Mutating a minibinder against an archaeal cupin domain-containing protein

The target is a cupin domain-containing protein from Archaea.

Target sequence: MKIIRLNEVPVEERGGYSIKRLFTEKLSKNPDNVGFYETTVPQGGVCGHHYHEQLDEIIMFLTKAQMRVEDKIHSFVQGDIVILKPGDKHEFIAKECELKLIAVKLPNIVEDKVKV

Starting binder sequence: SEIEQRMLQRARPAMARFGARFQAAARDGSLSEEEKYDRKQELLEDFFEEMVRILERHDREEAAARS

In silico complex, binder last:
């Protein structure tokens, strides 16, 4: 698992614009397709503890969020990115508010989730 | 909210464009497997940099709406 916190990424100035270099993690595989998902977990909802067998997953949070990974709880704000490798056990926690995210699955495998 | 919907309206075409470019790179018979991998990595980096710009615009719009 890798966490990229938007407020910790240095801003690089270019002529007339600025950028942040967010993505430095290498994919586990050379995927032939990609899946994009918009996920909402309602307040009090549970996206249960699971991992993926084969895919890499890149998550960008659109709201404040909490996520458990390997028995450790991590807090996030909008724009923070989490990169999950195959076997990374995680669950989303929406105790205090609804959470929203986009997920990029590489490759897009429909039934790759293993519940724990 | 209307501002959140405008942000999503910008994000969805960005996802579609990078999805199409990703698929095109994966299907490019003129590229080696290593070249396909490298192009896919670049496309992902570009996509997330665009998403940051979309989110920064969203934040400016929210701030303006409160003032």
């Amino acid at each position: 698992m890798k966490i990229i916190r938007l407020n910790e990424v240095p801003v690089e100035e270019r002529g007339g614009y600025s950028i942040k270099r967010l993505f430095t993690e290498k994919l586990s595989k050379n995927p032939d397709n990609v899946g994009f998902y918009e996920t909402t977990v309602p307040q009090g909802g549970v996206c249960g503890h699971h991992y993926h067998e084969q895919l890499d997953e890149i998550i960008m949070f659109l709201t404040k969020a909490q996520m458990r990974v390997e028995d450790k709880i991590h807090s996030f704000v909008q724009g923070d990115i989490v990169i999950l490798k195959p076997g990374d056990k995680h669950e989303f926690i929406a105790k205090e508010c609804e959470l929203k995210l986009i997920a990029v699955k590489l490759p897009n495998i429909v039934e790759d989730k293993v519940k724990v | 909210s209307e501002i959140e919907q405008r942000m999503l309206q910008r994000a969805r075409p960005a996802m579609a464009r990078f999805g199409a470019r990703f698929q095109a790179a994966a299907r490019d018979g003129s590229l080696s497997e290593e070249e396909k991998y490298d192009r896919k990595q670049e496309l992902l980096e570009d996509f997330f940099e665009e998403m940051v710009r979309i989110l920064e615009r969203h934040d400016r719009e929210e701030a303006a709406a409160r003032s």

Nothing here comes from a binding experiment; every structure and outcome is computed.

1. Q: Take F22->I with M51->L in the binder: good idea or bad idea for binding? A: Neither, really. Predicted binding holds steady. In the binder's first helix, F22 rests against target P31, N33, V34 and L106, while the smaller isoleucine reaches only N33 and V34. In the second helix, leucine at 51 keeps methionine's contact with target M60 but lets go of I102. Both replacements are still hydrophobic, which may be why the trimming is tolerated. The starting design remains the baseline.

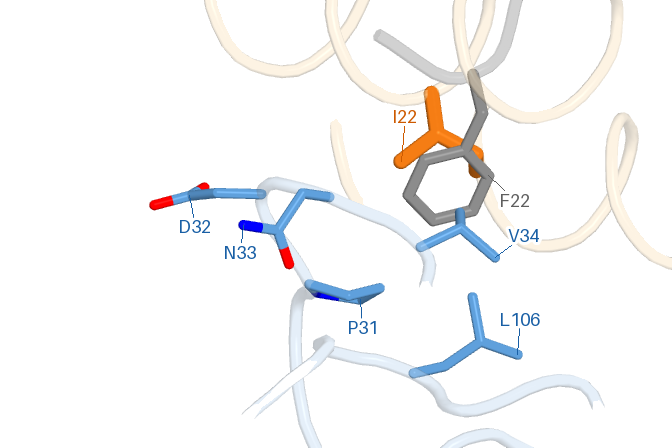
Binder F22->I beside target P31, N33, V34 and L106, with the old side chain in gray, the new one in orange and target residues in blue. Only one of the repeated predictions is pictured each time, with dashes for its possible hydrogen bonds; only those that persist from model to model count as bonds in the text.

2. Q: Do L44->M and E49->S leave the binder binding better or worse than the baseline? A: Neither; predicted binding looks about equal. Binder L44, midway along the second helix, nestles against target F23, L27 and L106. Methionine, similarly greasy, retains F23 and L27. Binder E49 only grazes target K20 and R21, and serine only grazes L22, so there seems little to lose there. Neither mutation is kept.

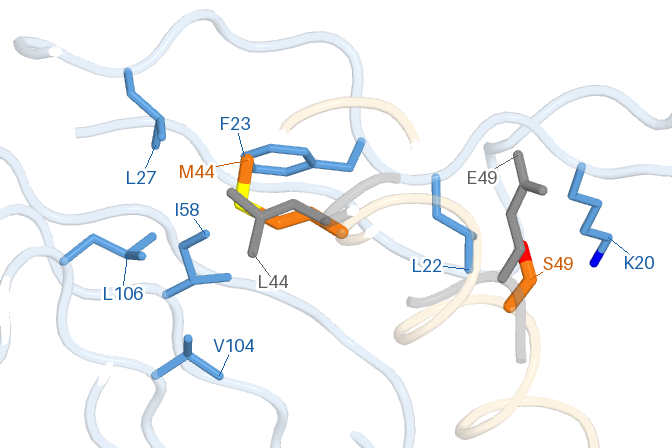
Binder L44->M and E49->S with target K20, L22, F23, L27 and L106.

3. Q: Hypothetically, would R12->N and M15->V make this binder worse or better at binding the target? A: Worse, by prediction. Binder R12, in the first helix, forms a salt bridge with target E38, whereas the short, neutral asparagine finds no lasting partner. Valine at 15 still touches target F36, as methionine does. The lost charge pair is the likelier cause, although the two mutations are not separated. The baseline stands.

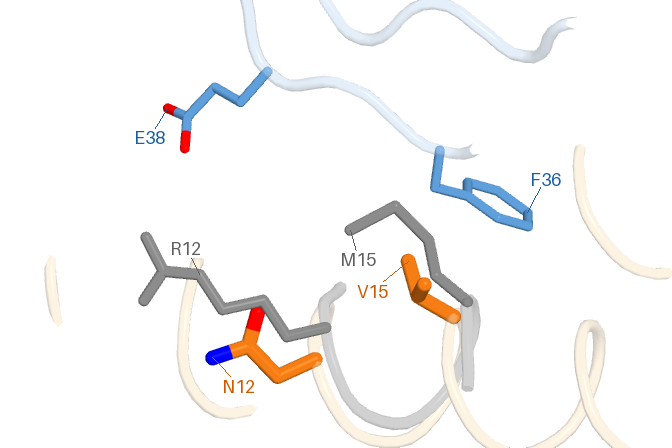
Binder R12->N and M15->V with target F36 and E38.

4. Q: Is Q23->R with L55->A expected to enhance or reduce affinity? A: It is expected to reduce it. Binder L55, late in the second helix, lies against target M60 and Q78. Alanine reaches neither and meets G79 instead. Binder F48 also loses target M60, while binder E56 picks up target L6. In the first helix, Q23 has no stable contact and arginine merely brushes target V34, so suspicion falls on the missing leucine bulk. Both mutations are dropped.

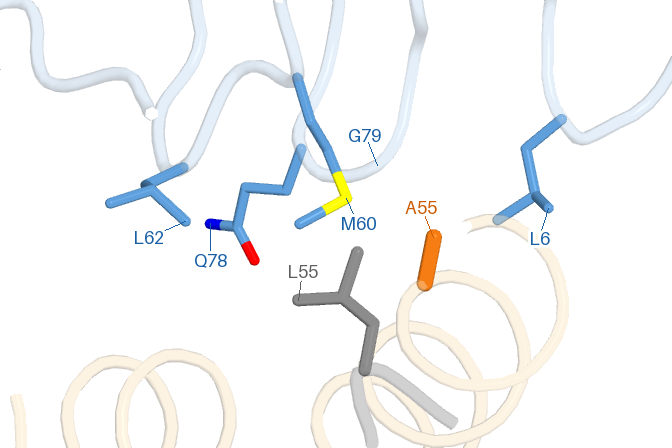
Binder L55->A with target L6, M60, Q78 and G79.

5. Q: Does the variant with M15->L and E33->Q gain or lose affinity for the target? A: It loses predicted affinity. Leucine at binder position 15 keeps target F36 and adds I102, and glutamine at 33, early in the second helix, preserves the hydrogen bonds to target N30. The losses appear elsewhere: binder F47 parts from target F36, and binder F48 from target V104. Perhaps the branched leucine unsettles neighboring packing, but the mutated residues' own contacts do not explain the result. The baseline is unchanged.

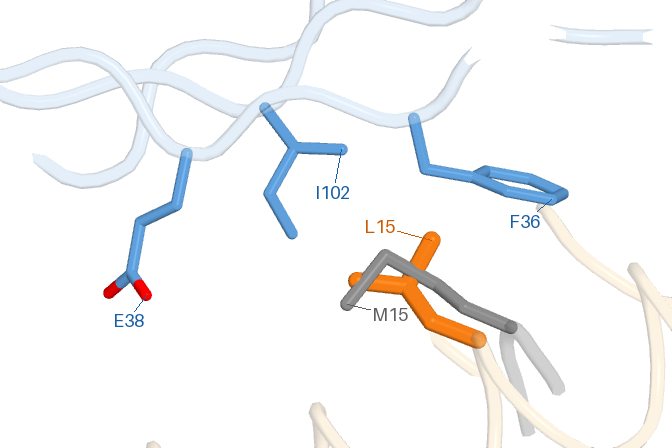
Binder M15->L with target F36, E38 and I102.

6. Q: Do Y37->K and L55->N weaken or strengthen the binder's association with the target? A: They weaken it in the model. Binder Y37, in the second helix, hydrogen-bonds to the backbone of target L27 and lies along L27, K29 and N30; lysine keeps only N30. Asparagine at 55 still meets target M60 and hydrogen-bonds to Q78, but binder F48 loses target M60 and V104. A polar amide is plausibly a poor substitute for leucine beside a methionine, though either mutation could contribute. Neither is carried forward.

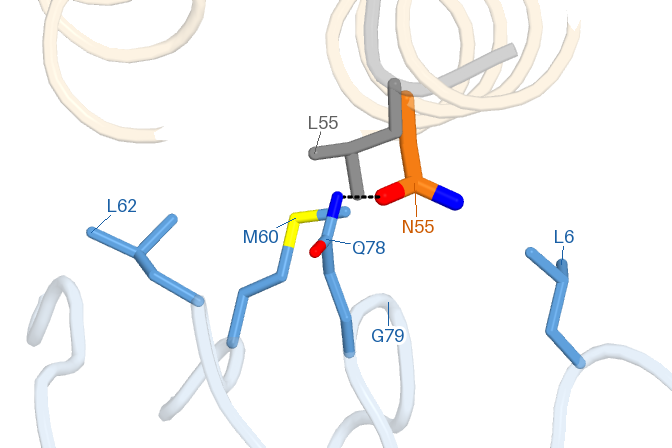
Binder L55->N with target M60, Q78 and G79.

7. Q: How about Y37->G with D59->N: good idea or bad idea? A: Neither, really. Computed binding stays level. Glycine gives up the tyrosine's packing and its hydrogen bond to target L27, leaving a faint touch on N30. Farther along the second helix, asparagine at 59 turns a glancing contact with target Q78 into a hydrogen bond. Either that compensates, or the tyrosine matters less than its contacts suggest. The baseline stays.

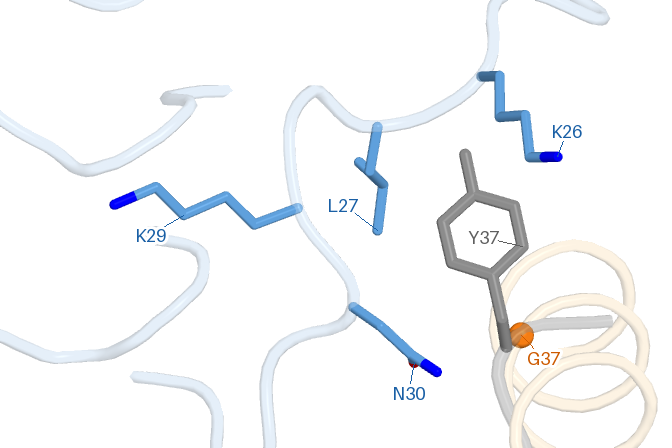
Binder Y37->G with target K26, L27, K29 and N30.

8. Q: Tell me whether L44->A and L55->F leave binding better or worse than the baseline. A: Worse, the prediction says. Alanine at binder position 44 holds on to target F23 but loses L27 and L106. Phenylalanine at 55 keeps target M60 and exchanges Q78 for L62 and G79. Among other shifts, binder F48 trades target I81 for F23, and binder E33 loses a hydrogen bond to target N30. A gap at 44, an awkward ring at 55, or both could be responsible. The variant is set aside.

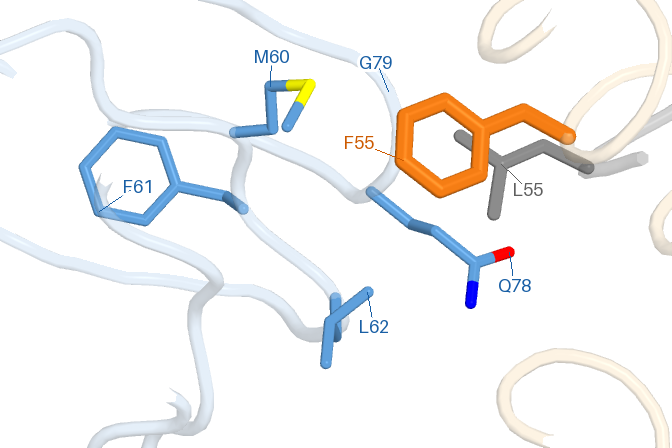
Binder L55->F with target M60, L62, Q78 and G79.

9. Q: Suppose the binder carries F47->W and L55->V: would it be worse or better at binding? A: Worse, as modelled. In the second helix, tryptophan at 47 keeps the phenylalanine's contact with target F36 but swaps I102 for V104. Valine at 55 touches target G79 in place of M60 and Q78. Binder F48 loses target M60 and V104 while gaining F23, and binder M15 gains target I102. Valine is shorter than leucine and less comfortable in a helix, so being hydrophobic may not suffice, though the bulky tryptophan may share the blame. Neither is retained.

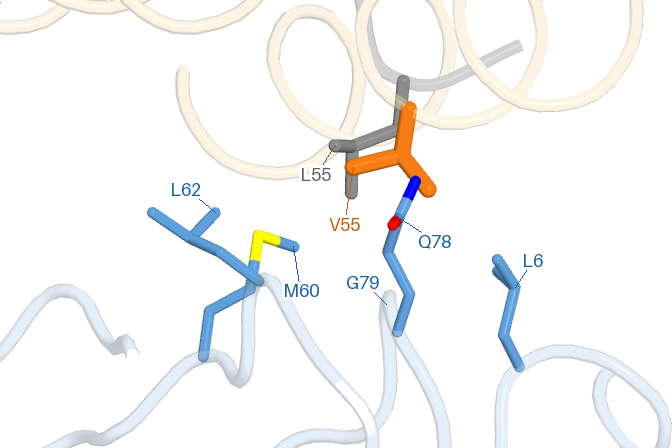
Binder L55->V with target M60, Q78 and G79.

10. Q: Should we expect K36->E with L55->Y to be affinity-enhancing or affinity-reducing? A: It is expected to be reducing. Tyrosine at binder position 55 keeps target M60 and Q78, adds L6 and G79, and hydrogen-bonds to the Q78 backbone. However, binder K36, which only skims target N30 from the second helix, becomes a negative charge near target D32. Binder E33 loses its hydrogen bonds to target N30, binder F48 loses target M60, and binder E4 sits near the like-charged target E98. Repulsion may outweigh the added contacts, or the ring itself may fit poorly. The baseline holds.

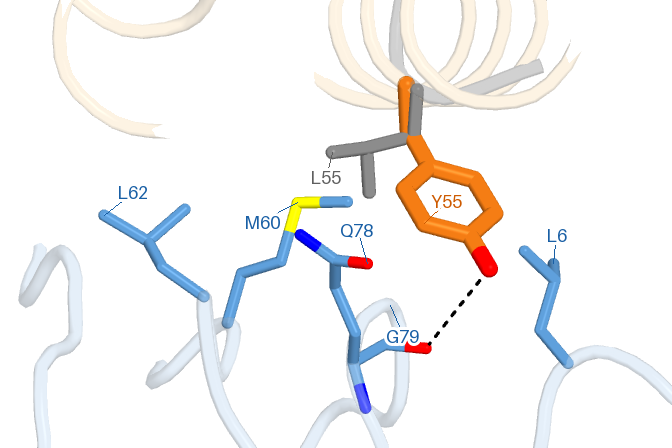
Binder L55->Y with target L6, M60, Q78 and G79.

11. Q: Tell me whether the variant with E49->N and L55->A gains or loses affinity. A: It is predicted to lose affinity. Binder position 49 stays at the fringe of target K20 and R21. Alanine at 55 gives up target M60 and Q78 and scarcely reaches L6 and G79. New contacts from binder M7 to target Q78, and from binder E56 to target L6 and K20, apparently do not compensate. Alanine at 55 now fares worse alongside different partner mutations, which strengthens the case for leucine. Both changes are discarded.

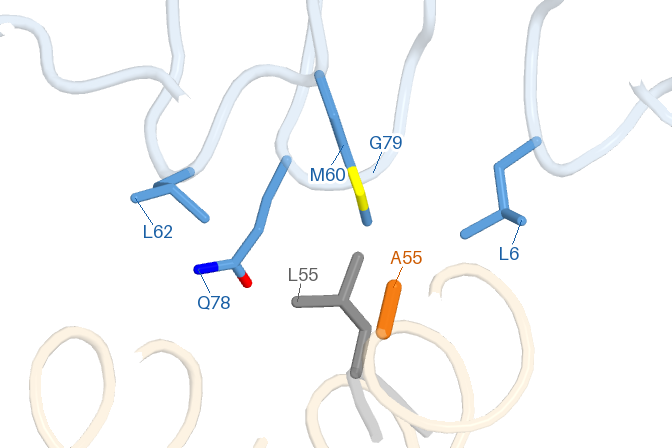
Binder L55->A with target L6, M60, L62, Q78 and G79.

12. Q: Does E4->R with E56->I weaken or strengthen the association? A: It does neither, by prediction. Binder E4, early in the first helix, forms a salt bridge with target K100. Arginine cannot, but it lies against K100 and hydrogen-bonds to the backbone of target L62. Isoleucine at 56, in the second helix, gives up only a marginal contact with target K20, and binder D59 gains a hydrogen bond to target Q78. The new interactions may balance the lost charge pair. The baseline is kept.

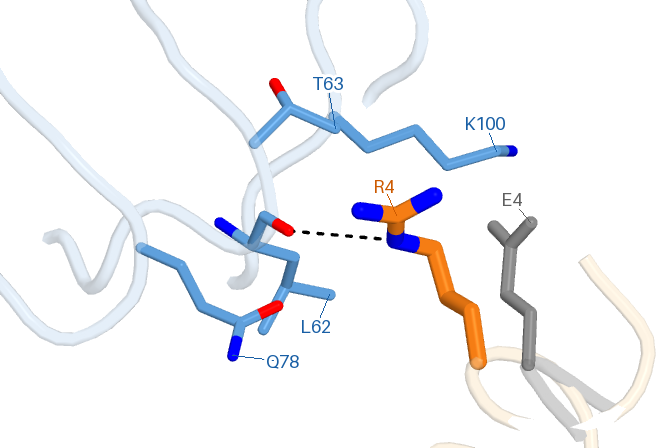
Binder E4->R with target L62, T63, Q78 and K100.

13. Q: Now E33->L with Y37->I: good idea or bad idea for binding? A: Neither; modelled binding holds steady. Leucine at binder position 33 loses the hydrogen bonds to target N30 and hardly meets it. Isoleucine at 37 leans on target N30 but leaves L27 and K29. As in variant 7, the original grip on this target loop looks dispensable, perhaps because water readily replaces such hydrogen bonds. Neither mutation is adopted.

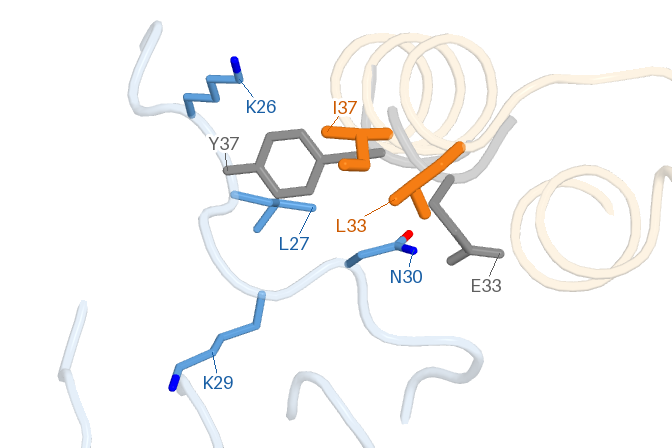
Binder E33->L and Y37->I with target K26, L27, K29 and N30.

14. Q: With A11->M and F22->I, does the binder bind better or worse than the baseline? A: Better, according to the prediction. Binder A11, in the first helix, makes no consistent contact, whereas the long, flexible methionine reaches target L62. Isoleucine at 22 again keeps target N33 and V34 while losing P31 and L106. Binder M15, K40 and F48 gain contacts with target I102, P31 and F23, respectively. Since F22->I belongs to a neutral pair in variant 1, added hydrophobic packing at 11 is the likelier source, though it is not tested alone. Both mutations enter the new baseline.

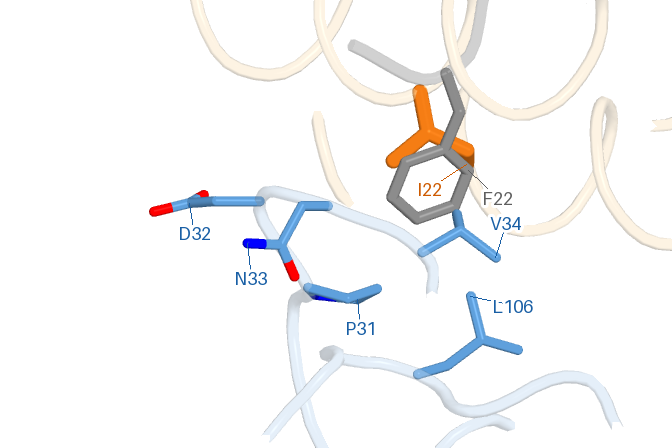
Binder F22->I with target P31, N33, V34 and L106.

15. Q: Would Y37->G and K40->N make this baseline worse or better at binding? A: Better, as computed. Glycine at binder position 37 sheds the tyrosine's contacts and forms a backbone hydrogen bond to target N30. A helical turn away, asparagine at 40 keeps the lysine's hydrogen bond to N30 but loses target P31 and the salt bridge with D32. Binder D38 now forms a salt bridge with target K26, and binder Q41 settles against target E25. In the first helix, I22 trades target N33 for P31, M11 leaves target L62, and M15 leaves target I102. Smaller side chains may let the second helix sit differently against the loop. Y37->G brings no gain with D59->N in variant 7, so the benefit may depend on N40 or the changed background. Both mutations join the baseline.

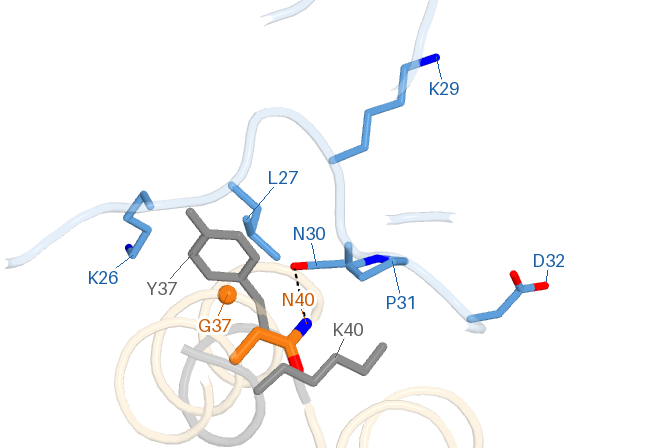
Binder Y37->G and K40->N with target K26, L27, N30, P31 and D32.

16. Q: Are Q23->K and E56->Y expected to enhance or reduce affinity? A: They are expected to do neither. Binder Q23 lightly touches target D32 and N33, and lysine sits more firmly against N33. In this baseline, binder E56 has a salt bridge with target K20; tyrosine replaces it with a hydrogen bond and also contacts target L6. That looks like an even exchange, and the baseline stays.

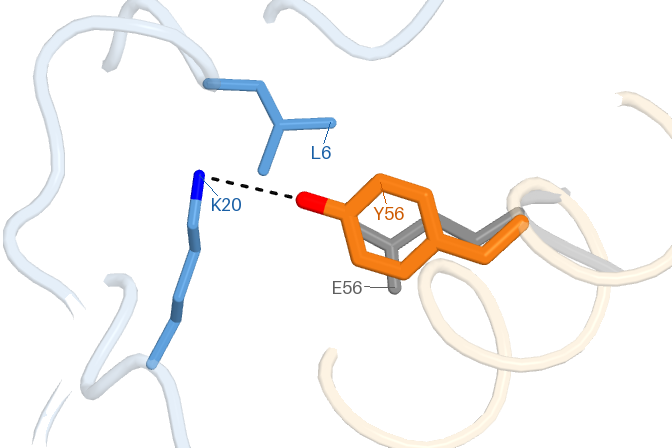
Binder E56->Y with target L6 and K20.

The best design is variant 15, which carries A11->M, F22->I, Y37->G and K40->N. It is predicted to bind far better than the starting design, and its interface is modelled with confidence.

Final binder sequence: SEIEQRMLQRMRPAMARFGARIQAAARDGSLSEEEKGDRNQELLEDFFEEMVRILERHDREEAAARS

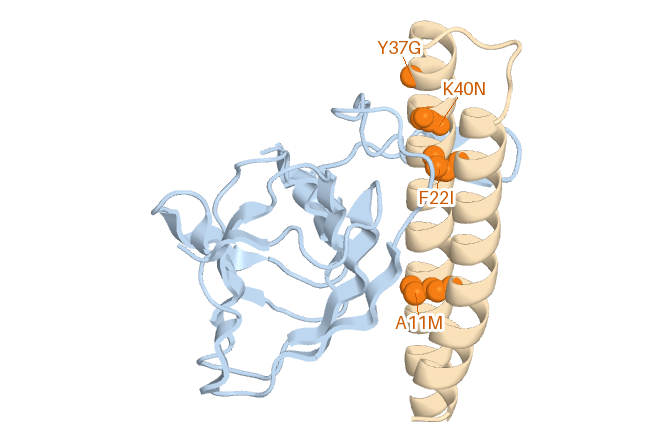
The whole final complex, with the target in pale blue, the binder in pale orange and side chains that differ from the start as orange spheres.

So what does this target want? The predictions favor a broad hydrophobic face against its strands. Binder M15, F18 and F47 cover target F36; binder L44 and F48 meet target I58 and the loop residue F23; binder M11 and M51 meet target M60; and binder V52 sits against target L6 and L22. They favor a long hydrophobic side chain at 11, and leucine at 55: every variant with a smaller, polar or aromatic residue at 55 fares worse, though each carries a second mutation.

Around that face, the predictions favor complementary charges, with binder R12 at target E38 and binder D38 at target K26, while binder positions 4 and 56 are more forgiving. Beside the target's N30 loop, they favor small, neutral G37 and N40 together. With the caution that paired mutations require, they argue against replacing binder R12, M15 or L55, shrinking L44 to alanine, enlarging F47 to tryptophan, or placing an acid at 36 next to target D32.